# Antibody swaps against an IS110-like transposase domain

The target was an IS110-like transposase N-terminal domain-containing protein from Actinomycetes, possibly just one domain of it. Its site comprised a strand and the neighbouring helices and loops.

Target sequence: MAVPELWAGTDAGKAEHHCVVIDTEGKRKLSRRVANDEAALLQLIADVLALSGGEPVTWAIDLNAGGAALMIALLTDRFRMRFVEGLGSWVWCRQDLGCVC

Starting antibody Fv: VH: DVQLQESGPSLVKPSQTLSLTCSVTGDSDFEVDLSWIRKFPGNRLEYMGFVLEDDGKKYNPSLKSRISITRDTSKNQYYLDLNSVTTEDTATYYCANRTGDYWGQGTLVTVSA VL: DIVLTQSPATLSVTPGNSVSLSCRASQSVRALLHWYQQKSHESPRLLIKYERLRDSGIPSRFSGSGSGTDFTLSINSVETEDFGMYFCQQFYRYPYTFGGGTKLEIK

Co-folded model of the target and the binder:
């Protein structure tokens, strides 16, 4: 018995982020480049919440390029959501067939 | 800038399908997350649903299986279909981008025998 | 569904005075609340997005604040073009919902 989840994998950057959302079956639900500013990130979070329909969302954020501080602050402080540190390629490898990264 | 315009019939008979088109124009790429909203007589607004550029969709549960929102990216058009309408579906229908900063001018649809 | 209750339903004001419009949510909507203005025979116009950010071109006399469940739109020194309907809208939980509106009218 699996809890339905969405995965929001984010390749963070200083000027913008790339967010890919996949469901538990590996189907891509959203792929977006999002400016690294409060309004754009709030809209991204709202879109992901709408797609989840109230189901849990796991955020995986690749921190290697820097720039994730605003997104992390919004997720944790404003929305009380958790994130895991992850490589963006790991998230994208899971999107269709559970490929090995 | 982005411009949105609704089009479709202004009068629909009960039990028929209401079909509206939102045409999107502008001076740049127009990949728009598109919403449909309606305003009933008496100033009550209802968010009907949306479609994202990646074809993610959500519909208001109050519309159940009656609603469909689709798009044709080659024509930059978005479509609203509302099946089995009643007089309670009489409203002004708007398309808007999902962030809410661009709205069409609205089209009044009357459902009447 | 998240219910947004706007008060007062009608607010009469003399131009030049300041007003505050209230929107109360039945549960927290975080920062995911917009304020719209709608004048007669016009489409809604986004004023304040994400609780407190003015949309492009919106005069600084408009400001927003909130606490997750209680939100306020303030208009300092109301001008004659400000009269009309004001709606709040949440987009934290689906279905998205609007408040019932506040009519701002000349006293």
């Amino acid at each position: 018995m699996a809890v339905p989840e969405l995965w929001a994998g984010t390749d963070a950057g200083k000027a913008e982020h790339h967010c890919v959302v996949i469901d538990t079956e590996g189907k891509r639900k959203l792929s977006r480049r999002v400016a690294n500013d409060e309004a754009a990130l709030l809209q991204l979070i709202a879109d992901v919440l709408a797609l989840s329909g109230g189901e849990p969302v796991t955020w995986a954020i690749d921190l290697n390029a820097g720039g994730a501080a605003l997104m992390i602050a919004l997720l944790t402080d404003r929305f009380r959501m958790r994130f895991v540190e992850g490589l963006g390629s790991w998230v994208w490898c899971r999107q269709d067939l559970g490929c090995v990264c | 800038d982005v411009q949105l315009q609704e089009s479709g019939p202004s009068l629909v008979k009960p039990s028929q399908t209401l079909s509206l088109t939102c045409s999107v124009t502008g001076d740049s790429d127009f990949e728009v997350d598109l919403s449909w909203i309606r305003k009933f007589p008496g100033n009550r607004l209802e968010y009907m649903g949306f479609v994202l550029e990646d074809d993610g969709k959500k519909y208001n549960p109050s519309l159940k299986s009656r609603i469909s929102i689709t798009r044709d990216t080659s024509k930059n058009q978005y479509y609203l279909d509302l099946n089995s309408v009643t007089t309670e579906d009489t409203a002004t229908y708007y398309c808007a981008n999902r962030t809410g900063d661009y709205w069409g001018q609205g089209t009044l649809v009357t459902v009447s025998a | 569904d998240i219910v947004l209750t706007q008060s007062p339903a009608t607010l009469s004001v003399t131009p030049g005075n300041s007003v505050s419009l209230s929107c109360r949510a039945s549960q927290s909507v975080r920062a995911l609340l917009h304020w719209y203005q709608q004048k007669s025979h016009e489409s809604p116009r986004l004023l304040i997005k994400y609780e407190r950010l003015r949309d492009s071109g919106i005069p600084s006399r408009f400001s927003g604040s909130g606490s997750g469940t209680d939100f306020t739109l303030s208009i300092n020194s109301v001008e004659t073009e400000d009269f009309g309907m004001y709606f709040c809208q949440q987009f934290y939980r689906y279905p998205y919902t609007f408040g019932g509106g506040t009519k701002l009218e000349i006293k």

All structures and binding outcomes here came from computational prediction, not from the laboratory. Numbering is sequential along each chain rather than by an antibody scheme. Binder residues are marked VH or VL, and unmarked residues belong to the target.

## The light chain along the helices

The first candidate, VH p.Asp55Gly + VL p.Phe91Ile, gave a gain in predicted affinity. VL Ile91 rested on Ala46 as the phenylalanine had, so an aromatic ring appeared unnecessary there. VH position 55 made no lasting contact in either form, although neighbouring VH Asp54 now lay against Ser31. Neither swap could be credited alone, and both were carried forward.

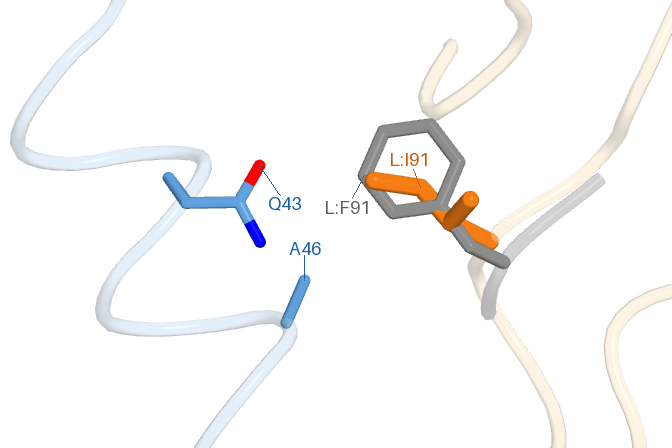
VL p.Phe91Ile beside Gln43 and Ala46, with the old side chain gray, the new one orange and target residues blue. Dashes in these pictures mark polar contacts in a single prediction; a bond that most other predictions lack is treated as absent in the text.

Carrying VL p.Ala31Trp + VL p.Leu32Tyr, the modelled complex appeared far less stable than the running best, and no reliable pose emerged. VL Ala31 had sat against Arg78, and VL Leu32 among Leu42, Ala46 and Phe79. The aromatic replacements may have overcrowded this patch.

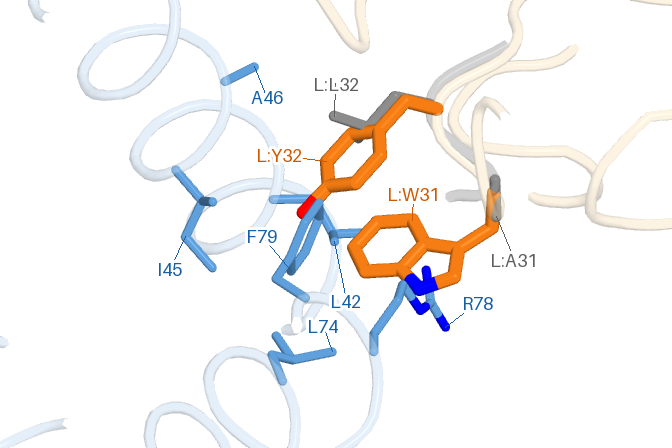
VL p.Leu32Tyr + VL p.Ala31Trp, laid onto the earlier design's pose near Leu42, Ala46, Arg78 and Phe79.

With VH p.Leu52Tyr + VH p.Thr99Gln + VL p.Arg30Glu, the predicted interaction was much weaker than that of the running best. VH Leu52 had touched Leu51, and VH Thr99 had touched Gln43. VL Arg30 had lain along Arg78 and Phe79 while hydrogen bonding to the Arg78 backbone, whose carbonyl a glutamate side chain cannot donate to. The binder could not be placed with confidence, leaving the cause open.

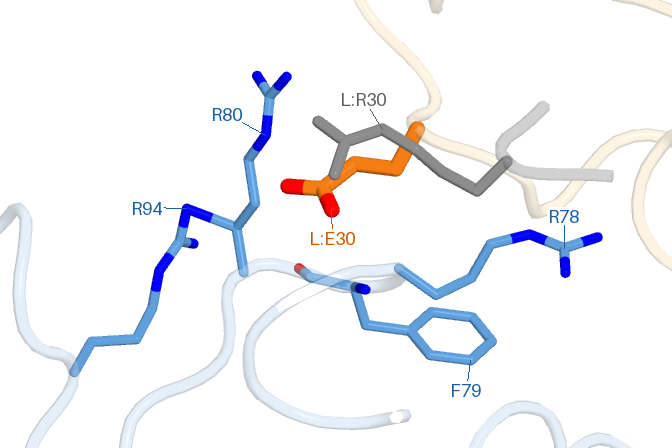
VL p.Arg30Glu near Arg78, Phe79 and Arg80.

The swaps VH p.Leu52Ile + VL p.Arg30His + VL p.Leu32Trp probably left the binder holding the target far less tightly, with its predicted position uncertain. They altered the residues contacting Leu51, Arg78 and the Leu42 patch. Histidine lacks arginine's reach, and tryptophan may have been too large for the space VL Leu32 filled.

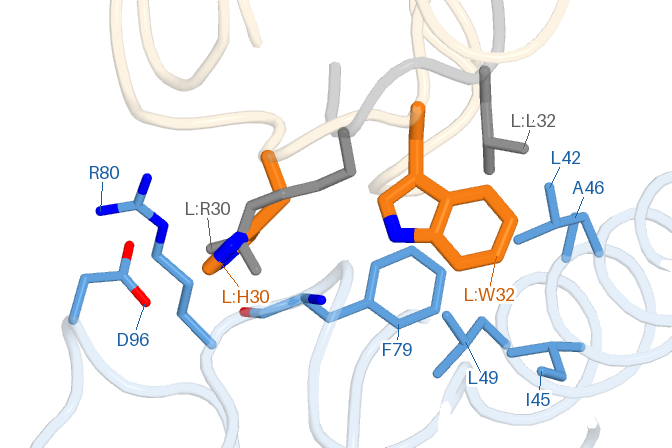
VL p.Leu32Trp + VL p.Arg30His near Leu42, Ala46, Leu49 and Phe79.

## The strand edge and the Asp47 region

The candidate VH p.Asp54Gln + VL p.Arg30Asn + VL p.Ala31Trp brought a large loss in predicted affinity and yielded no dependable pose. VH Asp54 had contacted Leu30 and Ser31, hydrogen bonded to the Ser31 backbone and formed a salt bridge with Arg32. Glutamine removed that charge, but the VL swaps also changed the side chains facing Arg78, so the blame could not be divided.

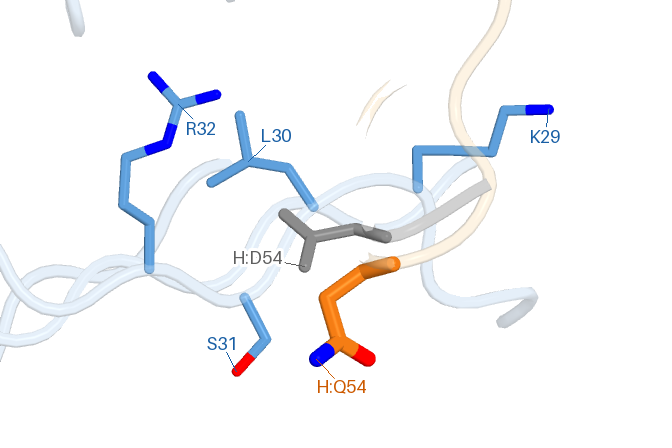
VH p.Asp54Gln beside Lys29, Leu30, Ser31 and Arg32.

Carrying VH p.Asp54Gly + VL p.Tyr94Phe + VL p.Tyr96Arg, the computed complex appeared more stable than the running best. VL Tyr96 had only grazed Ala46 and Ala50, whereas arginine hydrogen bonded to the Ala46 backbone and formed a salt bridge with Asp47. VH Arg98 lost its own bridge to Asp47 and lay against Arg32. VL Phe94 settled on Ala50, which the tyrosine had only brushed, while VL Ala31 left Arg78.

VH Gly54 gave up the aspartate's contacts, but VH Glu53 and VH Gly56 formed backbone-to-backbone hydrogen bonds with Ser31 and Lys29, respectively. Glycine's flexibility may have helped the loop pair with the strand. All three swaps joined the running best.

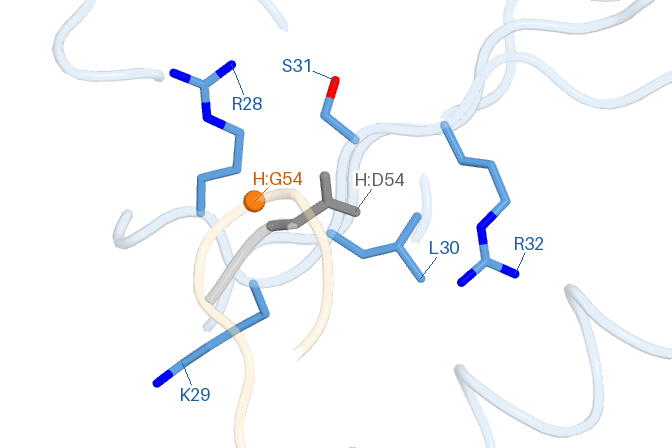
VH p.Asp54Gly beside the stretch from Arg28 to Arg32.

With VH p.Asp33Ile + VL p.Tyr92Trp, the modelled interaction was far weaker than that of the running best, and the pose was unresolved. Isoleucine could not replace VH Asp33's salt bridge to Arg32, although it removed a negative charge near Asp47. Tryptophan may also have fitted poorly where VL Tyr92 had covered Leu49 and Phe79.

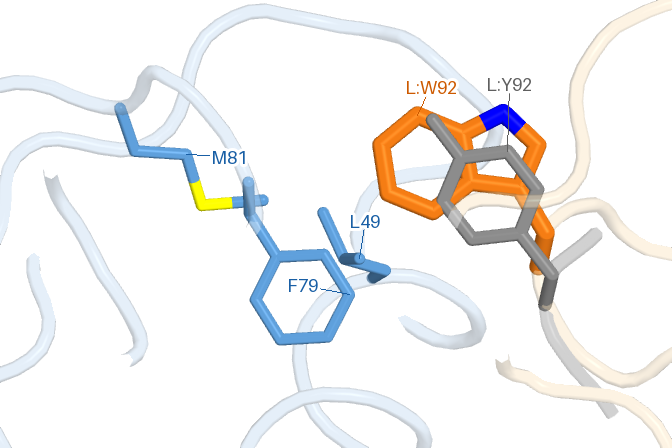
VL p.Tyr92Trp beside Leu49, Phe79 and Met81.

The pair VH p.Arg98Gly + VL p.Leu53Met was predicted to leave the binder gripping the target more tightly. VH Arg98 had contacted Gln43 and Arg32, putting positive charges side by side. Glycine only skimmed Gln43 and plausibly relieved that repulsion. VL Leu53 had hardly reached Ala39, while the longer methionine lay against both Glu38 and Ala39. VL Arg52 also no longer sat near the like-charged Arg78. Both swaps were kept.

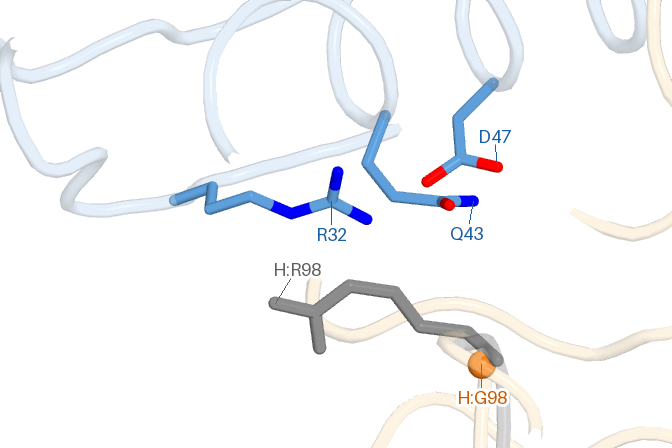
VH p.Arg98Gly near Arg32, Gln43 and Asp47.

## The CDR-H2 loop and the helical face

The candidate VH p.Phe50Tyr + VL p.Tyr50Pro + VL p.Phe94Leu showed a steep drop in predicted affinity, without a trustworthy pose. VL Tyr50 had spanned Ala39, Leu42 and Gln43, hydrogen bonding to Gln43 and the Ala39 backbone. Proline offers neither that reach nor a hydroxyl. The other swaps may have contributed, since VH Phe50 had covered Ala50 and Leu51, and VL Phe94 had rested on Ala50.

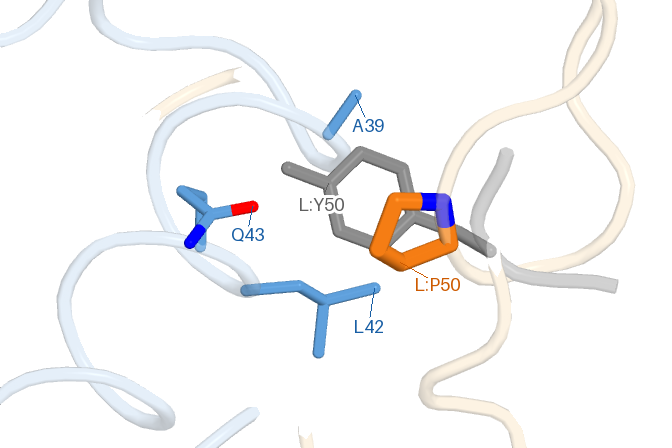
VL p.Tyr50Pro beside Ala39, Leu42 and Gln43.

Carrying VH p.Gly54Leu + VL p.Met53Gln, the modelled complex appeared less stable than the running best. Leucine lay against Arg28, Leu30 and Ser31, which glycine had only brushed, but the loop's backbone pairing with Lys29 and Ser31 disappeared. The polar glutamine scarcely met Glu38 and Ala39, and VL Arg30 lost a hydrogen bond to the Arg78 backbone. The added packing apparently did not offset these losses.

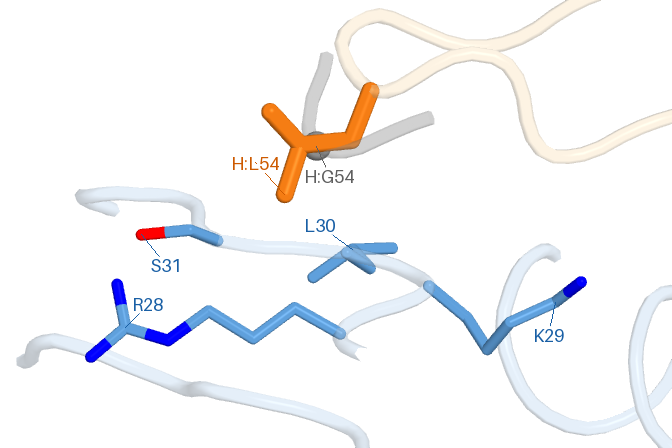
VH p.Gly54Leu beside Arg28, Lys29, Leu30 and Ser31.

With VH p.Gly55Thr + VL p.Leu32Met, the predicted interaction was weaker than that of the running best. Where glycine had grazed Lys29, threonine hydrogen bonded to the Arg28 and Lys29 backbones, and smaller gains appeared elsewhere. However, VH Glu53 lost its pairing with Ser31, and VL Met32 kept Leu42 and Phe79 but missed Ala46. Either loss might have outweighed the new bonds.

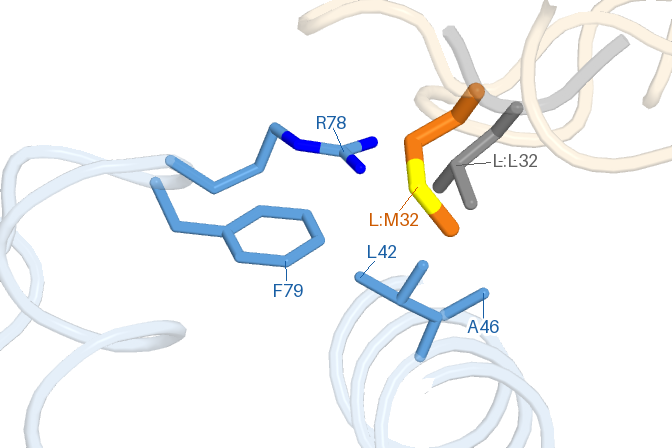
VL p.Leu32Met near Leu42, Ala46, Arg78 and Phe79.

The swaps VH p.Gly54Leu + VH p.Gly56Thr probably left the binder attached about as tightly, by prediction, and the running best stayed unchanged. Leucine again met Arg28, Leu30 and Ser31. Threonine leaned on Lys29 and hydrogen bonded to its backbone in place of glycine's pairing, and VH Lys58 bonded to the Ala50 backbone. Losses at Ser31, Asp47 and Arg78 seemed to balance these gains. Leucine was thus tolerable here, hinting that VL p.Met53Gln had hurt earlier, unless the threonine was compensating.

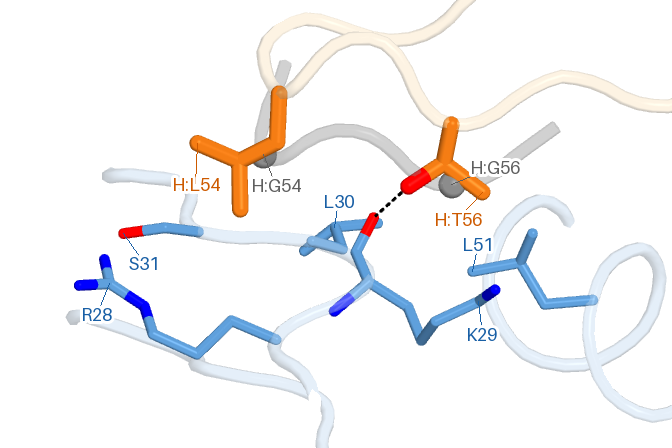
VH p.Gly54Leu + VH p.Gly56Thr near Arg28, Lys29, Leu30, Ser31 and Leu51.

## The CDR-L3 loop and its neighbours

The candidate VH p.Gly54Pro + VL p.Arg96Glu produced a large loss in predicted affinity. Proline made closer contact than glycine with Arg28, Leu30 and Ser31, though it may have constrained the loop. VL Glu96 made no lasting contact, forfeiting arginine's bonds to Ala46 and Asp47. An acidic side chain was presumably a poor partner for Asp47.

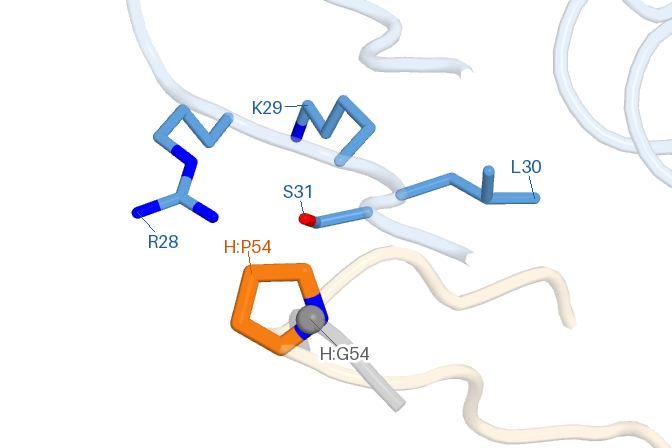
VH p.Gly54Pro beside Arg28, Lys29, Leu30 and Ser31.

Carrying VH p.Lys58Trp + VL p.Arg96Ala, the computed complex appeared much less stable than the running best. VH Lys58 had skimmed Ala50 through Gly53, and tryptophan only brushed Ala50. Alanine lost the arginine's bonds to Ala46 and Asp47, and hydrogen bonds to the Ser31, Ala39 and Arg78 backbones were lost elsewhere. Both neutral and acidic replacements of VL Arg96 had now accompanied large losses, suggesting that its own contacts mattered, although neither was tested alone.

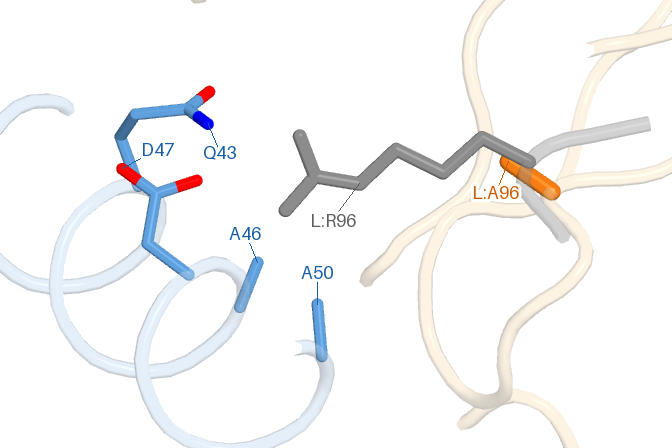
VL p.Arg96Ala near Gln43, Ala46, Asp47 and Ala50.

With VL p.Tyr50Ser + VL p.Tyr92Asp, the modelled interaction was far weaker than that of the running best. Serine only grazed Ala39 and Leu42, making none of the tyrosine's hydrogen bonds. Aspartate, short and charged, abandoned the hydrophobic Leu49 and Phe79. VL Arg30 also lost its hydrogen bonds to Arg78. New CDR-H2 contacts apparently could not make up for the missing rings.

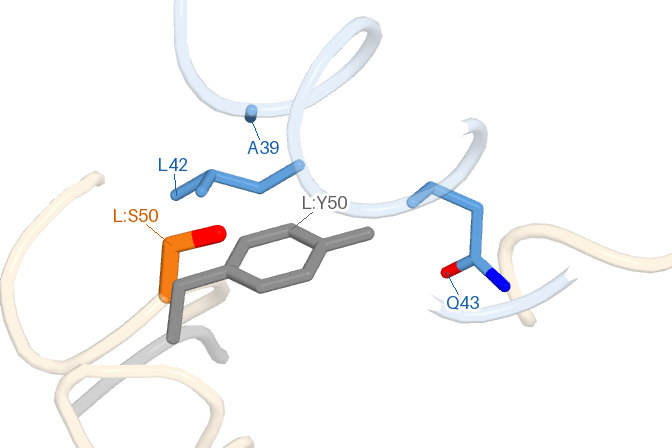
VL p.Tyr50Ser beside Ala39, Leu42 and Gln43.

The pair VL p.Tyr50Asn + VL p.Ile91Arg was expected to leave the binder holding the target less tightly. Asparagine retained only the tyrosine's contact with Leu42. Arginine merely brushed Gln43 and Ala46, probably suiting the small nonpolar alanine less well than isoleucine had. VH Gly98 gained a hydrogen bond to Gln43, while VL Arg30 lost one to Arg78.

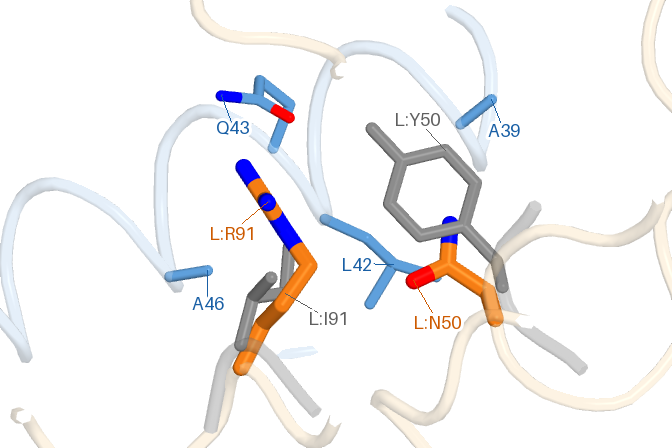
VL p.Tyr50Asn + VL p.Ile91Arg near Ala39, Leu42, Gln43 and Ala46.

## The whole interface

The best design overall carried VH p.Asp54Gly + VH p.Asp55Gly + VH p.Arg98Gly + VL p.Leu53Met + VL p.Phe91Ile + VL p.Tyr94Phe + VL p.Tyr96Arg. It was predicted to bind far better than the starting antibody, with a confidently modelled interface.

Final sequence: VH: DVQLQESGPSLVKPSQTLSLTCSVTGDSDFEVDLSWIRKFPGNRLEYMGFVLEGGGKKYNPSLKSRISITRDTSKNQYYLDLNSVTTEDTATYYCANGTGDYWGQGTLVTVSA VL: DIVLTQSPATLSVTPGNSVSLSCRASQSVRALLHWYQQKSHESPRLLIKYERMRDSGIPSRFSGSGSGTDFTLSINSVETEDFGMYFCQQIYRFPRTFGGGTKLEIK

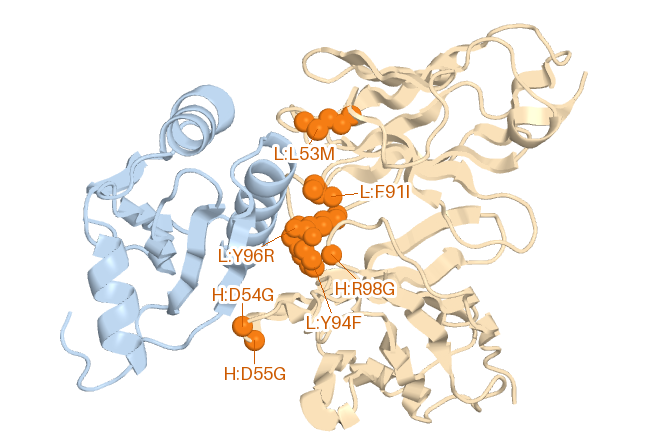
The whole final complex, with the target pale blue, the binder pale orange and side chains that differ from the start as orange spheres.

Because swaps always came in groups, the preferences at single positions remained inferences. Along the helices, the predictions favored close hydrophobic coverage: VL Leu32 among Leu42, Ala46 and Phe79, VL Ile91 on Ala46, and VL Met53 across Glu38 and Ala39. They favored aromatic rings at VL Tyr92 over Leu49 and Phe79, and at VH Phe50 and VL Phe94 around Ala50. VL Tyr50 supplied both packing and hydrogen bonds around Ala39 and Gln43.

Among the polar contacts, the predictions favored VL Arg96 for Asp47, VH Asp33 for Arg32, and VL Arg30 reaching the Arg78 backbone. At the strand, they favored a glycine-rich CDR-H2 pairing with Lys29 and Ser31, where extra bulk brought no net gain. They argued against large aromatics at VL positions 31 and 32, shorter replacements for the VL tyrosines at 50 and 92, a positive charge beside Arg32, and leaving Asp47 without a basic partner.